Reading a minibinder's interface with a DUF6876 protein

The starting design is a 65-residue minibinder that rests two helices against a DUF6876 domain-containing protein from Cyanophyceae. Every structure and binding outcome described here is computed rather than measured.

Target sequence: MTQSPQPLTEADLAQFTGTSTYYQHSLRVQYTDGVRYLAERAGAYWLIDAIASWQIDPRVHRDPMLQQIQFWKLVVNDDRSALLVCERDEGDVAVSQEIPFTDFPLKQVRLYFQNGVALLPSEY

Starting design: QTVPEVIEDYTAFVINESVFILSLLKRASEGGNKKTMEIILKSFIEKMKKGFKKFIRKLKKALAQ

Structure prediction before any mutation:
Amino acid sequence: MTQSPQPLTEADLAQFTGTSTYYQHSLRVQYTDGVRYLAERAGAYWLIDAIASWQIDPRVHRDPMLQQIQFWKLVVNDDRSALLVCERDEGDVAVSQEIPFTDFPLKQVRLYFQNGVALLPSEY
Amino acid sequence: QTVPEVIEDYTAFVINESVFILSLLKRASEGGNKKTMEIILKSFIEKMKKGFKKFIRKLKKALAQ
């Protein structure tokens, strides 16, 4: 059950500065090499699922700023609950989702979503 | 807010929360932790109850216009 690989770090994510492959999540959602690495190392394919699912919500798809770029942030609390937020710009929260439990291994992570692609900030 | 808009908002809520909970349960099941899955399910049930109550309130308001 519990894996003991070398712990995932922010530096591991920062090494992804572009992508050679676009992985298909669904008909209209793809993700980069960096996001795939994150999902595999953190057991976090559910995070890609959540971002993709939000794309159908009118609060997201009808927001003209969110159609240009979306700034996603996951923040994990000490009790293993978390909050996933989508911002239009720094500090301007458009939607949020309470996560009752996660074993995500970092205190927080940021993802961008643009032109149907989830990517790491270092890949932007 | 119109009746069709109220229905559309609720439809998106149900789909989004359903996808989300199944993804979390799949992850939790990989760890075999029944207590974690119970926490996730209880949270989902409460969200769905609140979401349905909100939907009914908004639908009644839209119908009264």
């Amino acid at each position: 059950m519990t894996q003991s690989p070398q712990p995932l770090t922010e530096a591991d994510l920062a090494q992804f500065t572009g992508t050679s492959t676009y992985y298909q999540h669904s008909l209209r959602v793809q993700y980069t090499d960096g996001v795939r690495y994150l999902a595999e190392r953190a057991g976090a394919y559910w995070l890609i699922d959540a971002i993709a699912s939000w794309q159908i919500d009118p609060r997201v798809h009808r927001d003209p700023m969110l159609q240009q770029i979306q700034f996603w942030k996951l923040v994990v609390n000490d009790d293993r609950s978390a909050l996933l937020v989508c911002e239009r710009d720094e500090g301007d929260v458009a939607v949020s989702q309470e996560i009752p439990f996660t074993d995500f291994p970092l205190k927080q992570v940021r993802l961008y979503f643009q032109n149907g692609v989830a990517l790491l900030p270092s890949e932007y | 807010q119109t009746v069709p808009e109220v229905i559309e908002d609720y439809t998106a809520f149900v789909i989004n929360e359903s996808v989300f909970i199944l993804s979390l349960l799949k992850r939790a099941s990989e760890g075999g932790n029944k207590k974690t899955m119970e926490i996730i399910l209880k949270s989902f049930i409460e969200k769905m109850k609140k979401g349905f109550k909100k939907f009914i309130r908004k639908l009644k308001k839209a119908l009264a216009q």

The binder's first helix makes most of the contacts. Its E8 forms a salt bridge with the target's R62, and A12, I15, N16 and V19 follow the target's surface from D57 back to S53. Further along, the binder's F20, S23, L24 and R27 cover a region that includes the target's W46, D49, I99 and D103. The second helix lies beside the target's E98, P100 and F101, where a strand gives way to a loop. Each mutant is made from the running best, initially this design.

In the R27K mutant, binding is predicted to be weaker than in the running best. The binder's R27 lies against the target's G43 and W46, hydrogen bonds to the G43 backbone and forms a salt bridge with D103. The mutant has no reliable placement on the target. Lysine keeps the charge, but its single amino group probably cannot stand in for arginine's broad, flat tip, which can engage several partners at once.

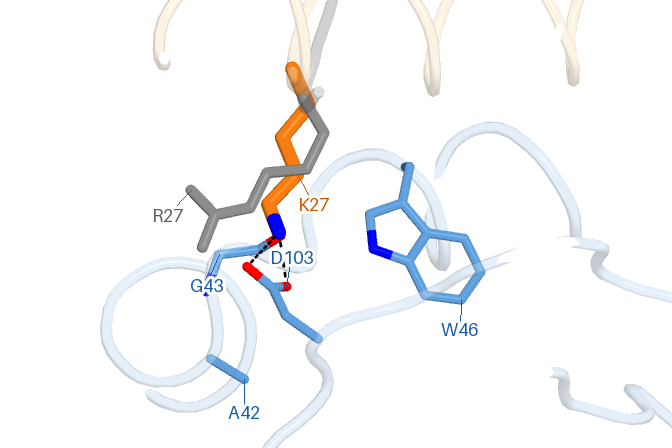
R27K beside the target's G43, W46 and D103, with the old side chain in gray, the new one in orange and target residues in blue. Each close-up shows one of several predicted models, with close polar atoms joined by dashes; the text follows the consensus of the predictions, so the two can differ.

For A12S+S23Q, predicted affinity is far lower than the running best's. Both original residues are small: A12 touches the target's D57, while S23 fits against its W46 and D49 and hydrogen bonds to the latter. Glutamine may be too long for that space, but the mutant's position is uncertain and neither replacement is tested alone.

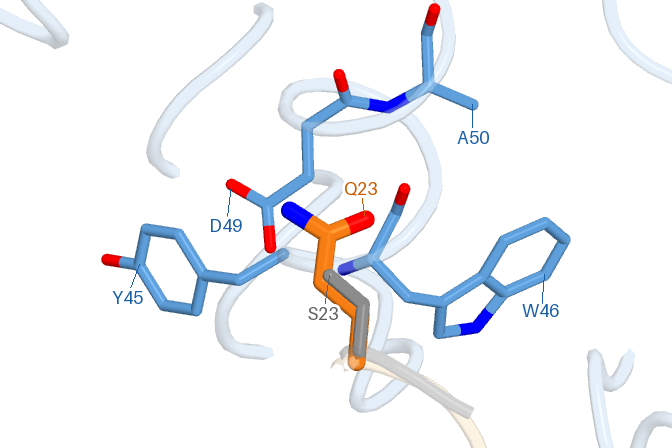
S23Q near the target's Y45, W46, D49 and A50, with the mutant laid onto the earlier design's pose.

The I40F replacement sharply lowers predicted affinity. On the binder's second helix, I40 only grazes the target's P100 and F101. An aromatic ring might crowd that loop or disturb the packing between the binder's helices, though there is no dependable model of the complex to settle it.

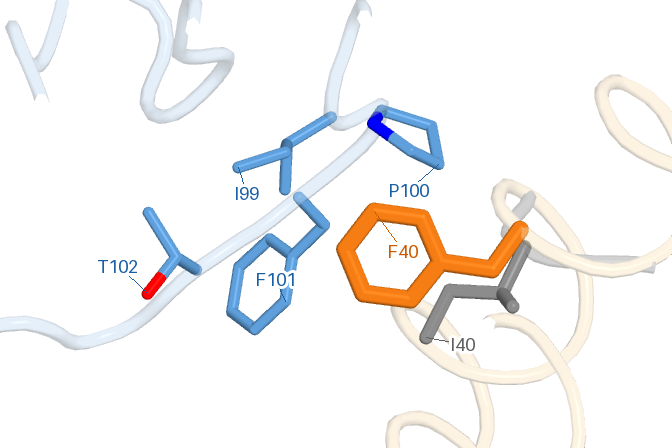
I40F overlaid on the earlier design's pose, beside the target's I99, P100, F101 and T102.

With E8L+I39L, modelled binding is far weaker than in the running best. The binder's E8 rests on the target's P58 and pairs with R62, whereas I39 only brushes the target's P100. Leucine cannot make the salt bridge, which is a plausible cost, but the replacements come together and leave the binding arrangement unresolved.

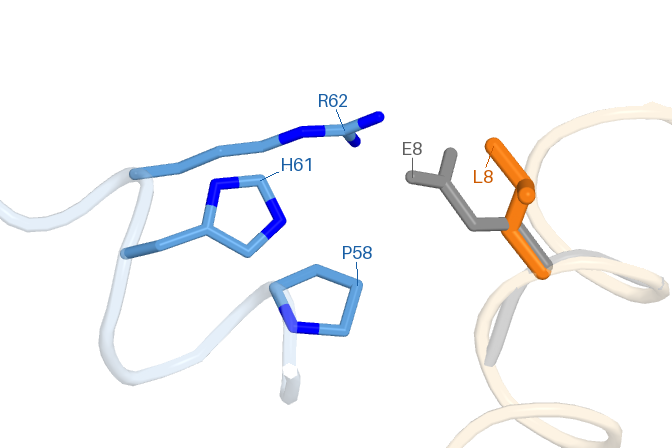
E8L near the target's P58, H61 and R62, with the mutant superimposed on the earlier design's pose.

For V19K, computed affinity is far below that of the running best. The binder's V19 sits against the target's S53 in the middle of the interface. The mutant cannot be placed with confidence, but a long, charged lysine is probably hard to accommodate where a compact valine fits. The starting design remains the running best.

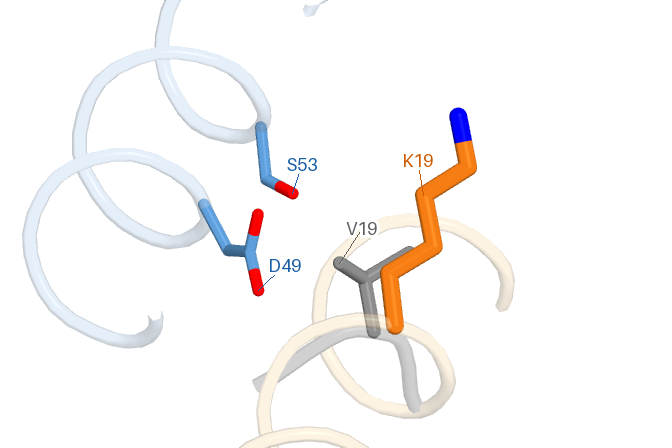
V19K beside the target's D49 and S53.

The N16I replacement greatly raises predicted affinity. The binder's N16 touches the target's S53 and W54 and hydrogen bonds to S53. Isoleucine gives up that bond, keeps both neighbours and also reaches the target's I56 and D57. Elsewhere, the binder's A12 gains the target's I56 and its V19 gains D49, while its L24 loses I99. Nonpolar packing appears to be worth more here than a hydrogen bond that water could also supply. This mutant becomes the running best.

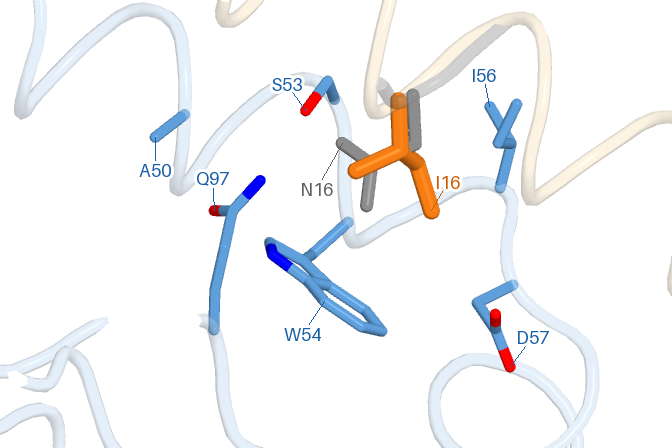
N16I among the target's S53, W54, I56 and D57.

In the K47N mutant, binding is expected to be about as strong as in the running best. The binder's K47 hydrogen bonds to the backbone of the target's E98, and the shorter asparagine makes no lasting contact. That bond seems to contribute little, and the replacement is not kept.

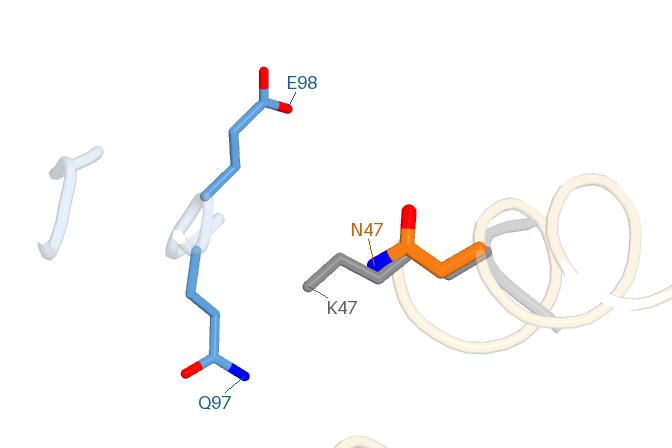
K47N near the target's Q97 and E98.

For Y10F, predicted affinity is similar to the running best's. Neither ring at this first-helix position holds a steady contact with the target, so removing the hydroxyl presumably changes little at the interface. The binder keeps Y10.

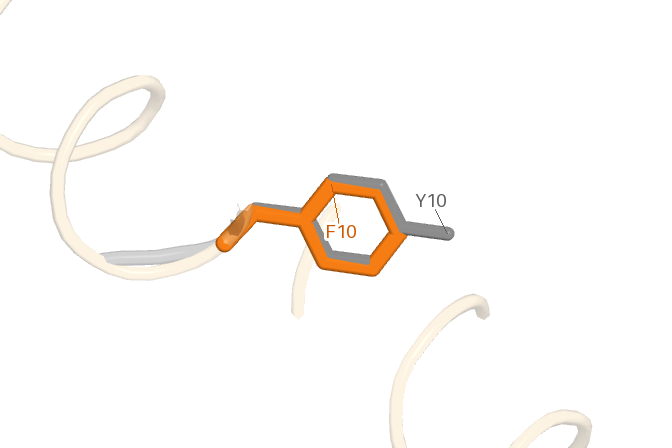
Y10F, with no target residue close enough to draw.

The I16L replacement greatly lowers predicted affinity. Leucine still touches the target's S53 and W54 but loses I56 and D57, and the contact changes that N16I brought at the binder's A12, V19 and L24 all reverse. The two side chains are the same size and similarly hydrophobic, which points to shape. Isoleucine branches right next to the backbone, probably putting bulk where this surface can use it. I16 stays.

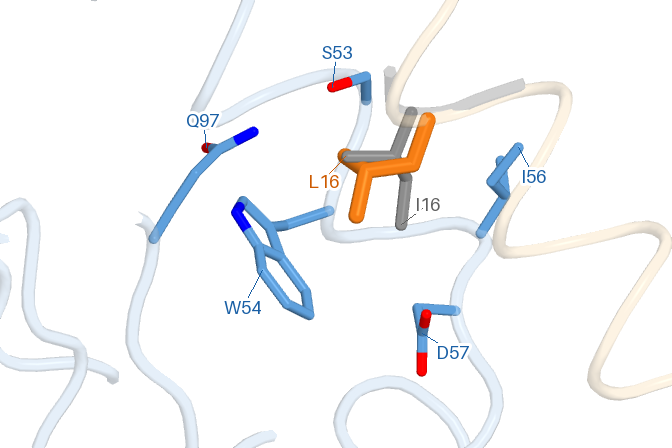
I16L against the target's S53, W54, I56 and D57.

With G31K+T36A, modelled binding is stronger than in the running best. The binder's G31 has no stable contact, while K31 just reaches the target's D103. A36 rests on the target's F101 as threonine did, and the binder's I39 now settles against P100. Alanine suits a helix and may let this one approach the loop more closely, while lysine may add some attraction to the aspartate. Their effects cannot be separated, and both are carried forward.

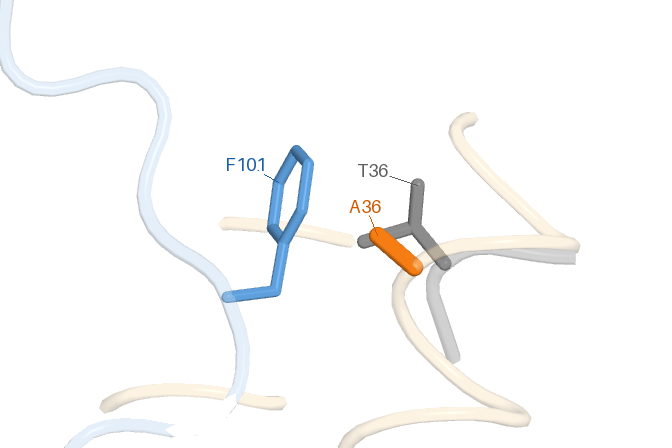
T36A beside the target's F101.

For I39K+I45A, computed affinity is close to the running best's. Lysine at binder position 39 lies against the target's P100 just as isoleucine does, perhaps using the hydrocarbon part of its side chain. Binder position 45 has no persistent target contact in either form. The pair is not kept.

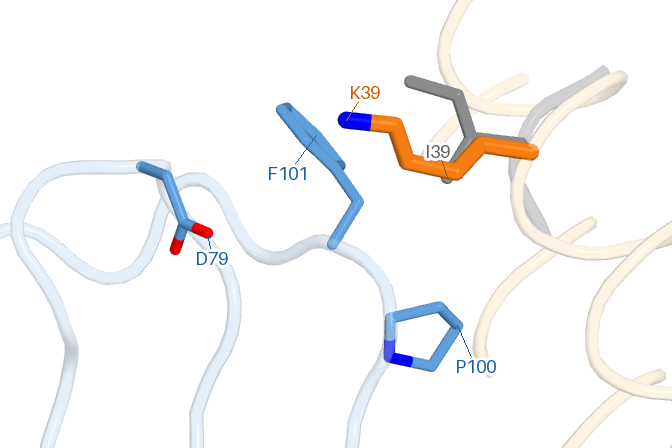
I39K near the target's D79, P100 and F101.

The K35E replacement leaves predicted affinity about unchanged. Neither side chain at this second-helix position engages the target steadily, which probably explains why even a reversal of charge is tolerated. The binder retains K35.

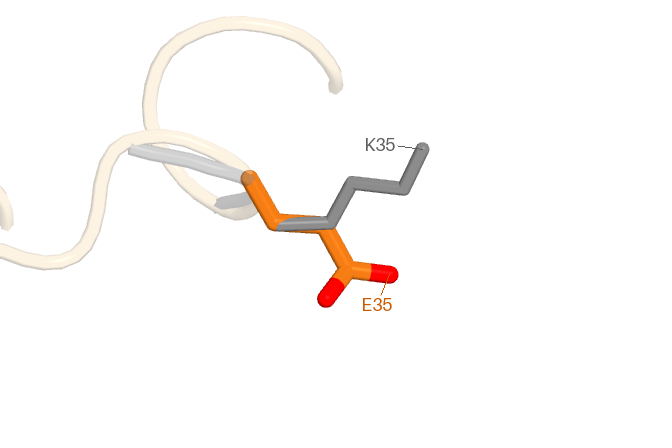
K35E, with no target residue near enough to show.

In the F20L mutant, binding is predicted to be stronger than in the running best. The binder's F20 spans the target's Q97, I99 and P100, and leucine keeps only Q97 and I99. Around it, however, the binder's E17 gains a hydrogen bond to Q97 and its L24 regains I99, although its R27 loses contact with the target's W46. A smaller hydrophobic residue may let its neighbours sit better against the target's strand. This mutant becomes the running best.

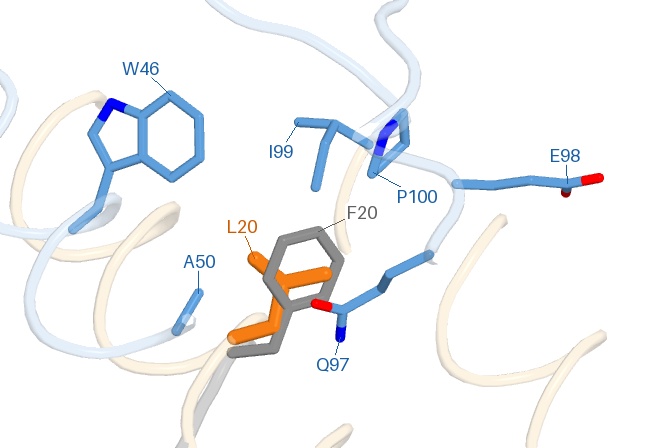
F20L among the target's W46, Q97, I99 and P100.

For L24R, expected affinity is lower than the running best's. The binder's L24 bridges a hydrophobic patch formed by the target's W46, I99 and P100, of which arginine holds only W46. The binder's S23 also loses its hydrogen bond and packing with the target's D49, and its R27 no longer rests on G43. New contacts appear, from the binder's L20 to W46 and from its I40 to P100 and F101, but apparently do not compensate. A long, charged group seems to unsettle the fit over this patch, and L24 stays.

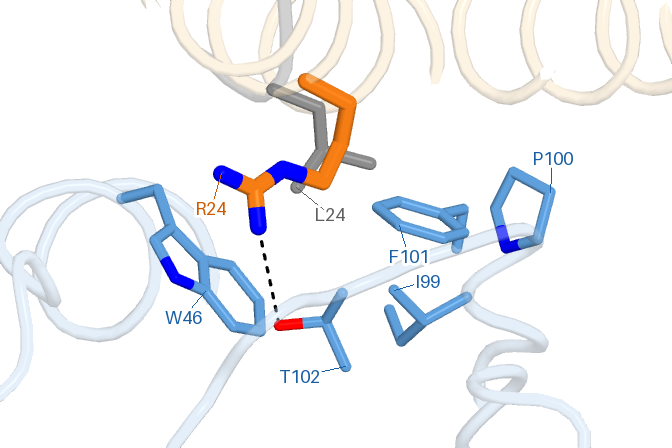
L24R beside the target's W46, I99, P100 and F101.

The S43D replacement keeps modelled affinity about the same. Serine and aspartate both touch the target's P100, suggesting that this binder position has room for a little more bulk and a charge but gains nothing from them. S43 is retained.

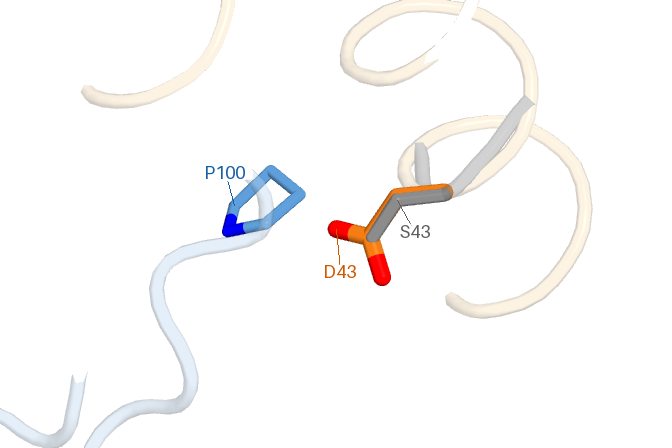
S43D next to the target's P100.

With F52R, predicted binding is about as strong as in the running best. Binder position 52 makes no sustained target contact before or after. The binder's L20 picks up the target's W46 without evident benefit, and the replacement is not carried forward.

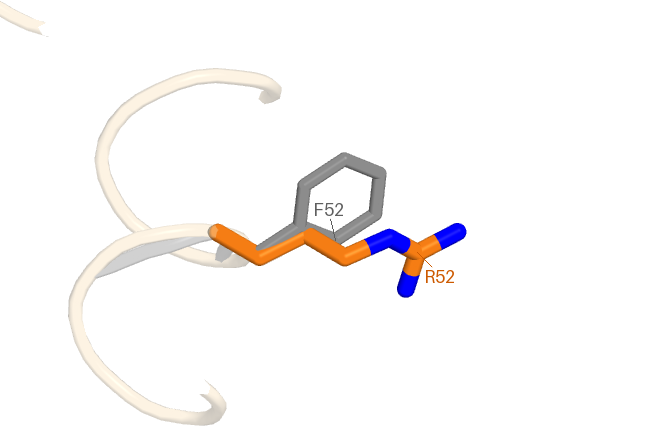
F52R, with no target residue within drawing distance.

For K31L, computed affinity is similar to the running best's. Leucine rests against the target's D103, which lysine only skims. A nonpolar side chain has little to offer a carboxylate, which may be why the fuller contact brings no gain. K31 stays.

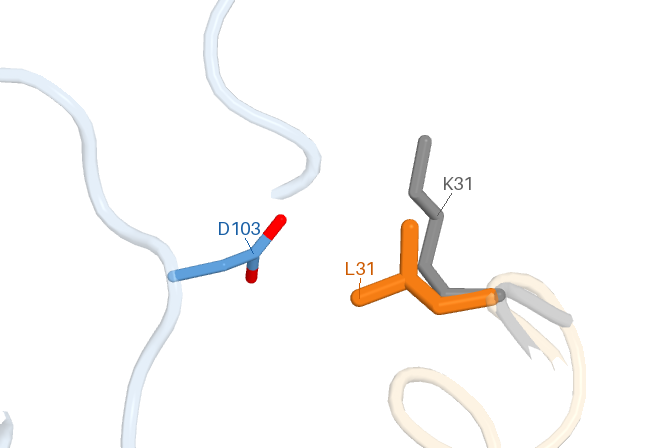
K31L beside the target's D103.

The best design overall carries N16I+F20L+G31K+T36A and is predicted to bind far more strongly than the starting design.

Final design: QTVPEVIEDYTAFVIIESVLILSLLKRASEKGNKKAMEIILKSFIEKMKKGFKKFIRKLKKALAQ

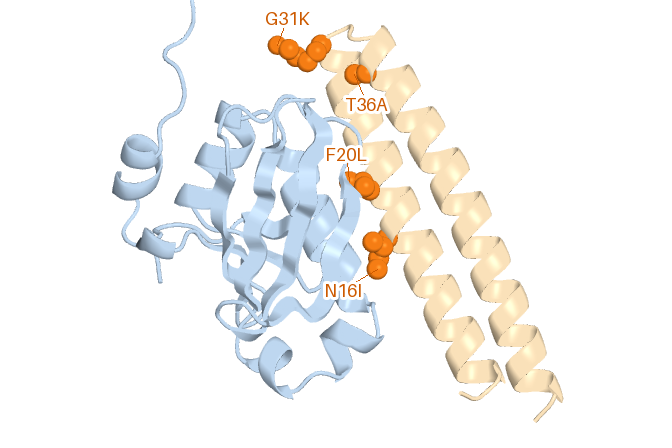
The whole final complex, with the target in pale blue, the binder in pale orange and the side chains that differ from the start as orange spheres.

For this target, the predictions favor a closely fitted first helix with a largely hydrophobic centre. The clearest preference is for isoleucine at binder position 16, against the target's S53, W54 and D57, where both asparagine and leucine fare far worse. Position 19 favors compact valine over lysine, position 20 favors leucine over phenylalanine beside the target's Q97 and I99, and position 24 favors leucine over arginine on its W46, I99 and P100.

Polar contacts flank that centre. The predictions prefer arginine to lysine at binder position 27, opposite the target's D103. They also support keeping the binder's E8 for the target's R62, and its small A12 and S23 for D57 and D49, although that evidence comes only from paired replacements. On the second helix, they favor A36 against the target's F101, at least in company with the binder's K31. Binder positions 10, 35, 43, 47 and 52 tolerate the replacements tried, as do 39 and 45 in I39K+I45A. The changes to avoid are long, positively charged side chains at 19 and 24, an aromatic ring at 40, and the seemingly conservative swaps to leucine at 16 and lysine at 27.